Substitutions in a minibinder against a bacteriocin immunity protein

The target is a bacteriocin immunity protein from Burkholderiaceae.

Target sequence: MNRDELIVLIGRMRESNYASDEEAENDIEILNRNVADPYAMDYIFQKEYEDMSLEEVVDKILSYRPIQL

Starting binder sequence: GLYSEDFEVEDTLVKDGVETTVTAIVTFEDGEVIITITVDGKVVKVFVLLEADSESEKARNLVRKIAMHFVRRKLKEIEAQQ

Predicted complex (target, then binder):
Amino acid sequence: MNRDELIVLIGRMRESNYASDEEAENDIEILNRNVADPYAMDYIFQKEYEDMSLEEVVDKILSYRPIQL
Amino acid sequence: GLYSEDFEVEDTLVKDGVETTVTAIVTFEDGEVIITITVDGKVVKVFVLLEADSESEKARNLVRKIAMHFVRRKLKEIEAQQ
Repeated sequence: MNRDELIVLIGRMRESNYASDEEAENDIEILNRNVADPYAMDYIFQKEYEDMSLEEVVDKILSYRPIQL
Repeated sequence: GLYSEDFEVEDTLVKDGVETTVTAIVTFEDGEVIITITVDGKVVKVFVLLEADSESEKARNLVRKIAMHFVRRKLKEIEAQQ
């Protein structure tokens, strides 16, 4: 999933204007399948991050590197 | 529980015969959504979410999914530390 696609997805999630619960579940599943950062939902939904732009959120998610042993 | 607007979600990790339960307690206060994470009954983290309508079933269902995500993430963190 590329940067522009993530911006659209995360923008939709922040707006929370879903017509049904299934639509919301689908977006969470899409995020979880395509994003490795376990804190992605924090950046989207927590009040602490409300001042981050969509671009800042997406760039932070895309910069995530899994912990290596 | 039986709280009018508040609710809980939880999950349990069993490793080497040891059970660890993580619970997210979701409370709605003054237009804020507060998610309190407990591990075996002890508070370890509190999240404050963007404003949500506590009377909206759609908003409550979304918050429930977010809370369950936090529970499962905390369980994975605990498992990795053992």

All structures here are computer models, and every effect on binding is predicted from them rather than measured.

The first mutant is E to D at position 77 of the binder, with the starting design as the reference. E77 sits in the binder's helix and hydrogen bonds to target Y39. For binding to the target, the substitution is predicted to be neutral. D77 keeps the negative charge but is one methylene shorter and makes no lasting contact, which suggests that the bond to Y39 contributes little. E77 stays.

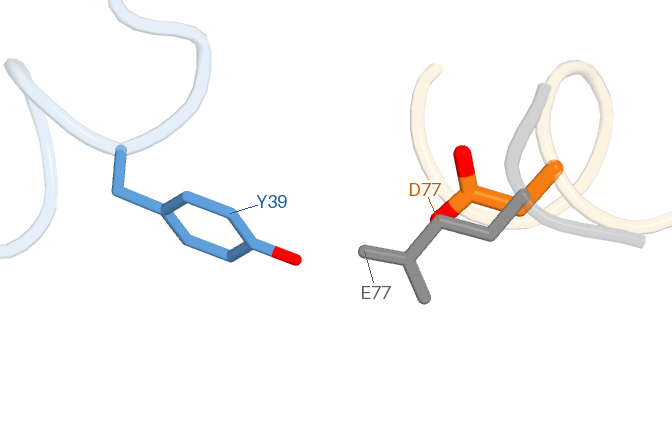
E to D at position 77 near target Y39, with the old side chain in gray, the new one in orange and the target in blue. Each close-up shows one of several predicted models, with close polar atoms joined by dashes; the discussion ignores those that don't recur across predictions.

L to F at position 50 changes a binder loop. L50 forms a main-chain hydrogen bond with target F45 and rests against target F45, K47 and E50. When phenylalanine is introduced, the modelled complex is about as tight as before. F50 keeps the hydrogen bond and the packing with F45 and K47, and trades E50 for target R14. There seems to be room for a ring here, but no net gain from it. The reference is unchanged.

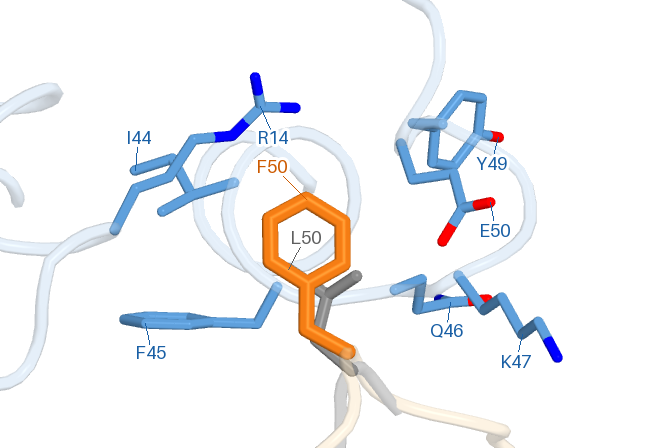
L to F at position 50, shown with target R14, F45, K47, E50 and their neighbours.

V to Y at position 48 falls in the binder's fourth strand, where V48 lies against target K47 and pairs with it backbone to backbone. The model says the substitution leaves the interface about equally strong. Y48 retains the backbone hydrogen bond, although neither it nor binder L50 now packs against K47. The main chain probably matters more than the side chain at this position. V48 is kept.

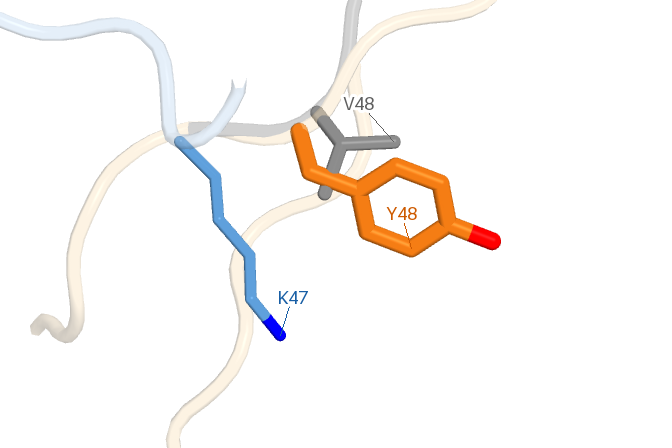
V to Y at position 48 beside target K47.

L to G at position 49 removes a loop side chain that touches target F45 and Q46. In this mutant, predicted recognition of the target is poorer than in the reference. The model cannot place the binder reliably, so there are no new contacts to read. Glycine gives up hydrophobic surface and makes the backbone more flexible, and either could account for the loss. L49 stays.

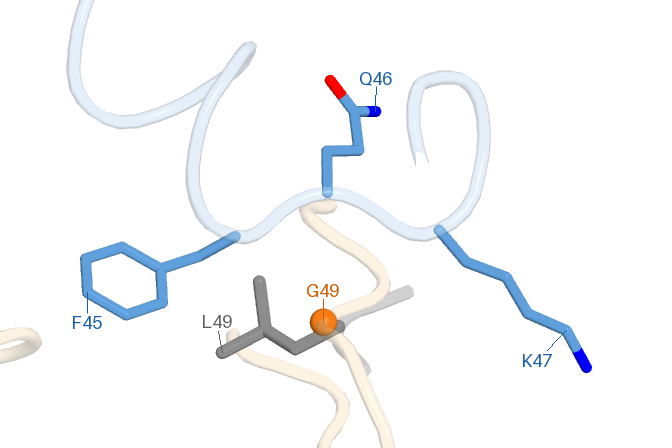
L to G at position 49 with target F45, Q46 and K47.

F to L at position 47 alters a fourth-strand residue that leans on target Q46. The prediction is a binder likely on par with the reference. L47 still meets Q46, while binder L62 loses its contact with target F45. A smaller, aliphatic side chain appears able to do the ring's job. The substitution is not carried forward.

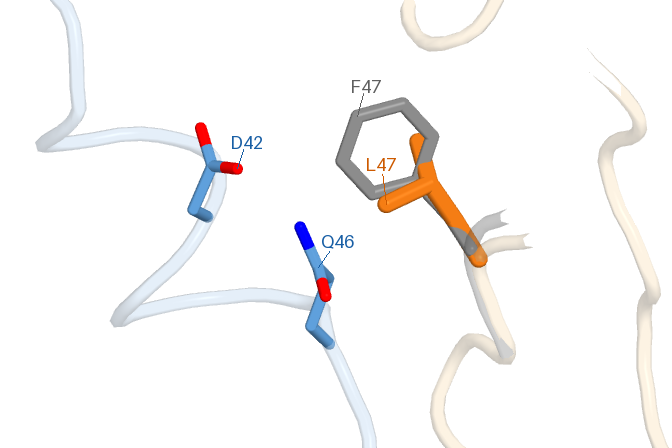
F to L at position 47 with target D42 and Q46.

L to Q at position 49 puts an amide in place of the leucine that lies against target F45 and Q46. Predicted affinity for this mutant goes down. No dependable bound arrangement emerges. Glutamine is close to leucine in size and lacks glycine's backbone freedom, so lost hydrophobic packing is the simpler explanation for both results. The reference keeps L49.

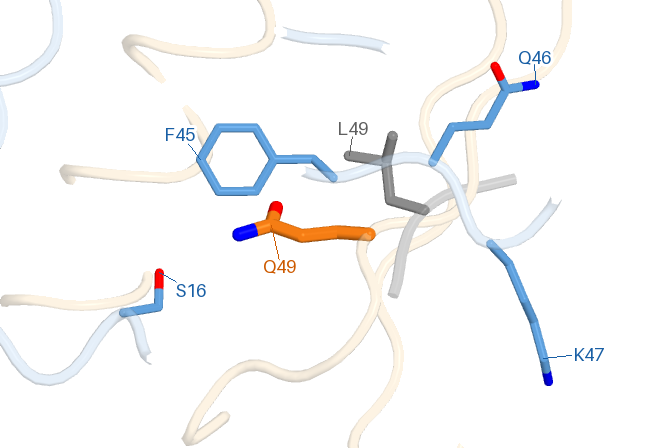
L to Q at position 49 with target S16, F45, Q46 and K47.

K to W at position 58 is in the helix, where K58 hydrogen bonds to the backbone of target A19. The computed effect on binding is neutral. W58 spreads over target loop residues S16, N17 and Y18 and bonds to the Y18 backbone, while binder E77 loses its bond to target Y39. The new contacts may merely replace what is given up, so a larger footprint need not make a better design. K58 stays.

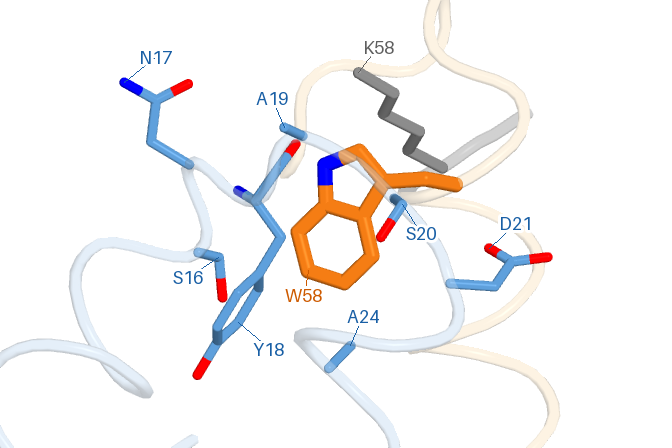
K to W at position 58 beside target residues S16 through D21 and A24.

L to S at position 49 swaps the leucine contacting target F45 and Q46 for a small hydroxyl side chain. With serine introduced, the complex is predicted to be weaker. Its geometry is too uncertain to assign contacts. Glycine, glutamine and serine differ in size, but all lack leucine's nonpolar bulk, which is probably what suits the aromatic ring of F45. L49 is retained.

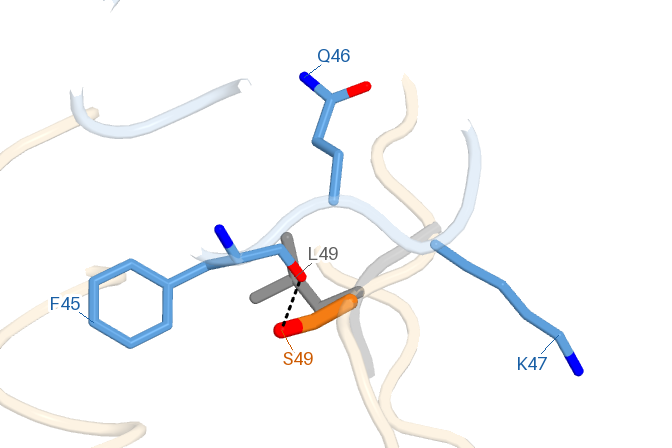
L to S at position 49 with target F45, Q46 and K47.

I to T at position 66 changes a helix residue seated against target M41 and F45. The model says this weakens the interface, and it offers no trustworthy placement of the mutant. Threonine is branched like isoleucine but smaller and more polar. A likely cost is that it covers this hydrophobic patch less well and brings a hydroxyl that is hard to satisfy there. I66 stays.

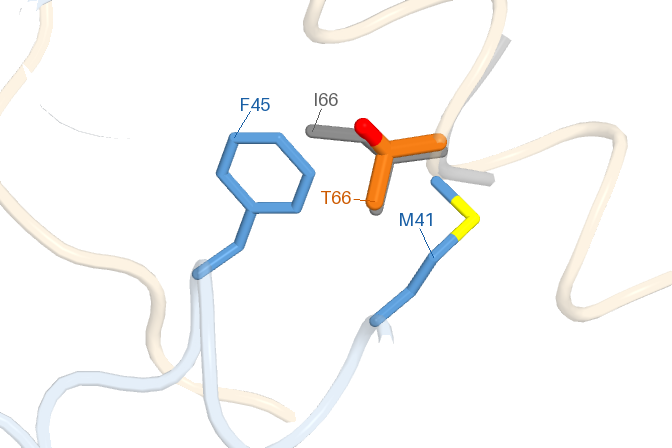
I to T at position 66 with target M41 and F45.

L to M at position 50 replaces the loop leucine that bonds to the backbone of target F45 and touches target F45, K47 and E50. In this mutant, predicted recognition improves over the reference. M50 preserves the hydrogen bond and the contacts with F45 and E50, and lies against target Q46 instead of K47. Its flexible, unbranched chain may follow this surface more closely than either leucine or phenylalanine can. The M50 mutant becomes the reference.

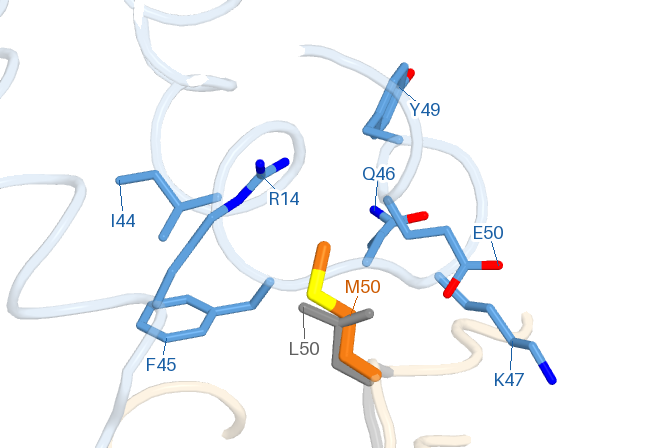
L to M at position 50, shown with target F45, Q46, K47, E50 and their neighbours.

V to T at position 48 adds a hydroxyl to the strand residue that pairs with and rests on target K47. The computed outcome is a binder likely level with the reference. T48 keeps both interactions. Elsewhere, binder F70 gains contact with target M41 and binder K65 loses contact with target I28. As with tyrosine, the surviving backbone bond probably explains the tolerance. V48 remains.

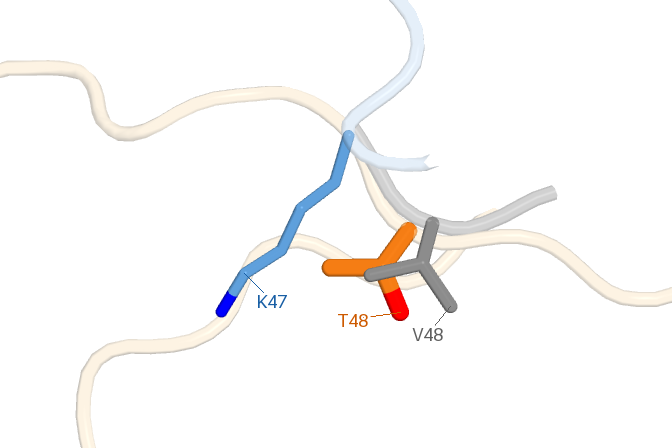
V to T at position 48 beside target K47.

K to F at position 58 removes a lysine that, in the current reference, touches target A19 and bonds to its backbone. Predicted affinity stays about the same. F58 finds no consistent partner, while binder M50 picks up target R14. Lysine, tryptophan and phenylalanine fare alike despite different contacts, suggesting that little depends on this side chain. K58 is kept.

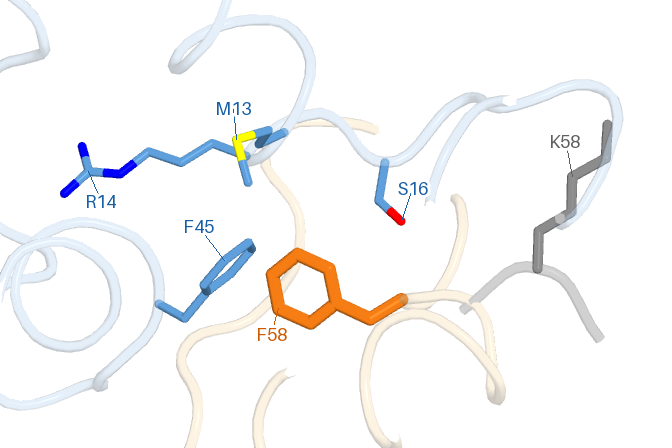
K to F at position 58, with the old binder laid onto the new pose and target M13, R14, S16 and F45 drawn.

K to P at position 65 is in the helix, where K65 forms a salt bridge with target E25 and lies along target E25 and I28. For binding to the target, the substitution is predicted to be strongly beneficial. P65 nestles against target D21, A24 and E25, and other contacts shift. Binder M50 reaches target R14, binder K58 trades its bond to target A19 for packing with N17, and binder N61 trades its bond to target D21 for one to the Y18 backbone. Binder L49 loses touch with target Q46.

Proline often strains a helix, and this one also costs a salt bridge. Its compact ring may let the helix settle against the target in a way that a long side chain prevents, outweighing those costs. The reference now carries M50 and P65.

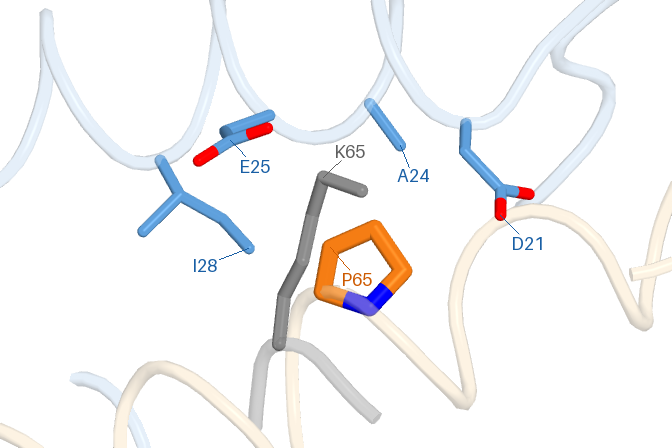
K to P at position 65 with target D21, A24, E25 and I28.

I to M at position 66 lengthens a helix side chain that now contacts target F45. When methionine is introduced, the modelled complex is essentially no different in strength. M66 touches target M41 as well as F45, binder F70 also gains M41, and binder L62 loses target S16. Taken with the threonine result, this suggests that hydrophobic character matters more here than exact shape. I66 stays.

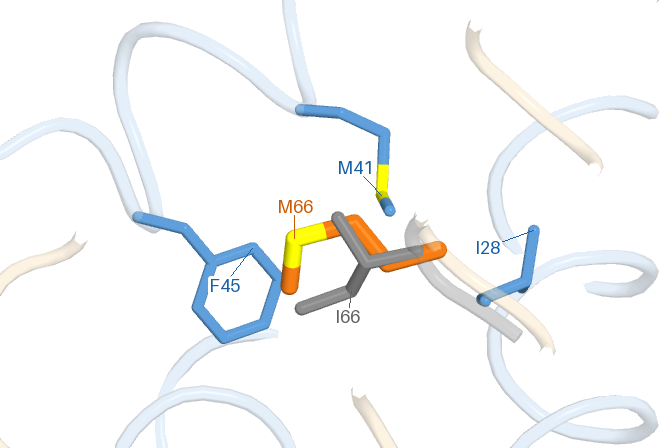
I to M at position 66 with target I28, M41 and F45.

A to N at position 59 changes a helix residue whose main chain hydrogen bonds to that of target S16. The model says the interface holds about as well as before. N59 has no persistent contact with the target, and the contacts do not explain why losing the bond costs so little. A59 is retained.

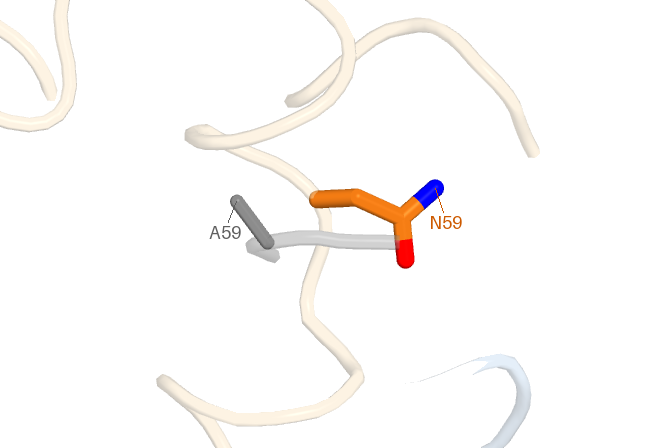
A to N at position 59, with the old binder laid onto the new pose and no target residue close enough to draw.

N to H at position 61 involves a helix residue that bonds to the backbone of target Y18 and A19 and touches target Y18 and S20. Predicted recognition is about equal to that of the reference. H61 lies against Y18, A19 and S20, and bonds to the A19 backbone and to both the backbone and side chain of target D21. One polar network seems to stand in for another of similar value. N61 stays.

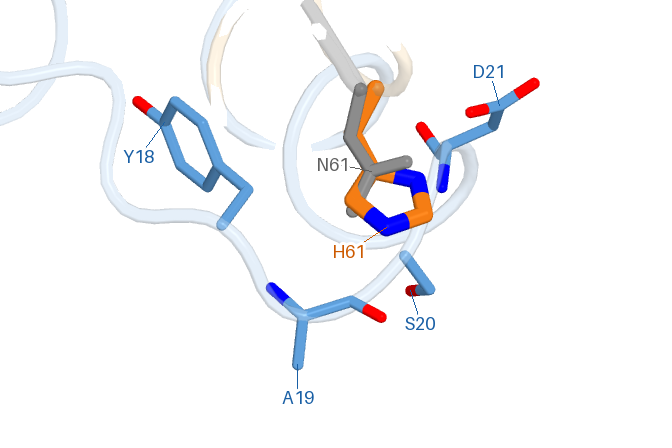
N to H at position 61 with target Y18, A19, S20 and D21.

P to Y at position 65 places an aromatic side chain where proline meets target D21, A24 and E25. The prediction is a binder likely far looser than the reference. Y65 touches and hydrogen bonds to E25 but gives up D21 and A24. Binder K58 loses target N17, and binder N61 loses its bonds to the backbone of target Y18 and A19. Like lysine, tyrosine may be too large for the close seating that proline allows, though proline's effect on backbone shape could also matter. P65 is kept.

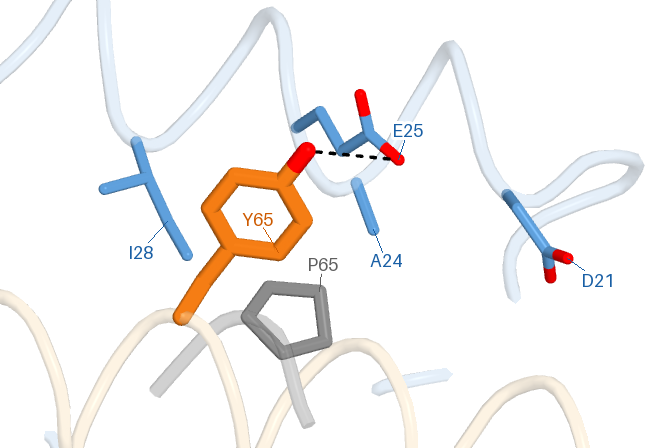
P to Y at position 65 with target D21, A24, E25 and I28.

F to Y at position 70 adds a hydroxyl to a ring in the helix that only grazes target M41 and D42. Predicted affinity goes up. Y70 rests on D42 and hydrogen bonds to its backbone and side chain, as well as to target Q46. Farther away, binder M50 gains target I44, and binder D53 forms a main-chain bond with target R14. The hydroxyl probably anchors a loosely engaged ring among polar groups that phenylalanine cannot hydrogen bond to. Y70 joins the reference.

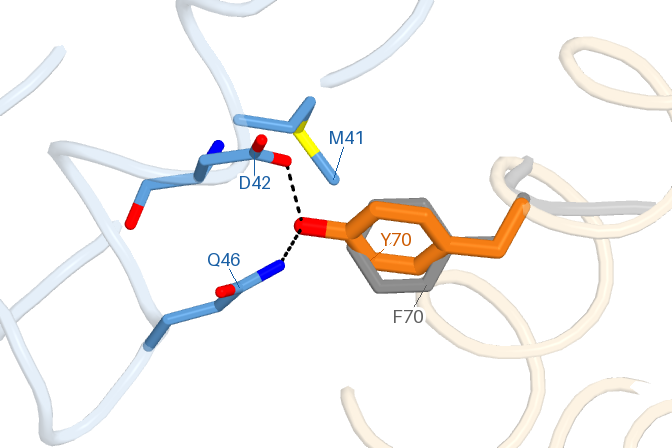
F to Y at position 70 with target M41, D42 and Q46.

The best design overall combines L to M at position 50, K to P at position 65 and F to Y at position 70. It is predicted to bind far better than the start, and its interface is modelled with confidence.

Final binder sequence: GLYSEDFEVEDTLVKDGVETTVTAIVTFEDGEVIITITVDGKVVKVFVLMEADSESEKARNLVRPIAMHYVRRKLKEIEAQQ

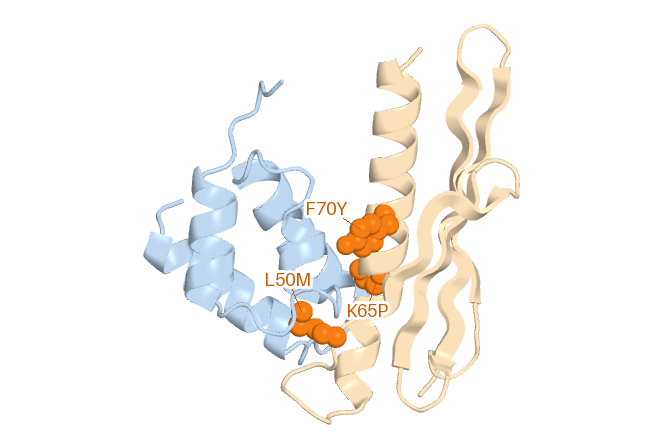
The whole final complex, with the target in pale blue, the binder in pale orange and the side chains that differ from the start as orange spheres.

The predictions favor a binder that surrounds target F45 with hydrophobic side chains: leucine at position 49, methionine at 50, and isoleucine or methionine at 66. Binder L62 shares this patch, though it is not varied. Main-chain bonds from binder positions 48 and 50 to target K47 and F45 persist through every substitution tried at those positions. Along the helix, the predictions favor compact proline at 65, facing target D21, A24 and E25, and tyrosine at 70, bonding to target D42 and Q46. Salt bridges from binder E32 to target K47 and from binder R73 to target D42 are present in both the starting and final models, but their worth is untested.

Binder positions 47, 48, 58, 59, 61 and 77 accept the substitutions tried with little predicted change. The choices to avoid are glycine or polar residues at 49, a small polar residue such as threonine at 66, and long or bulky side chains at 65, even when they offer a salt bridge or hydrogen bond to target E25.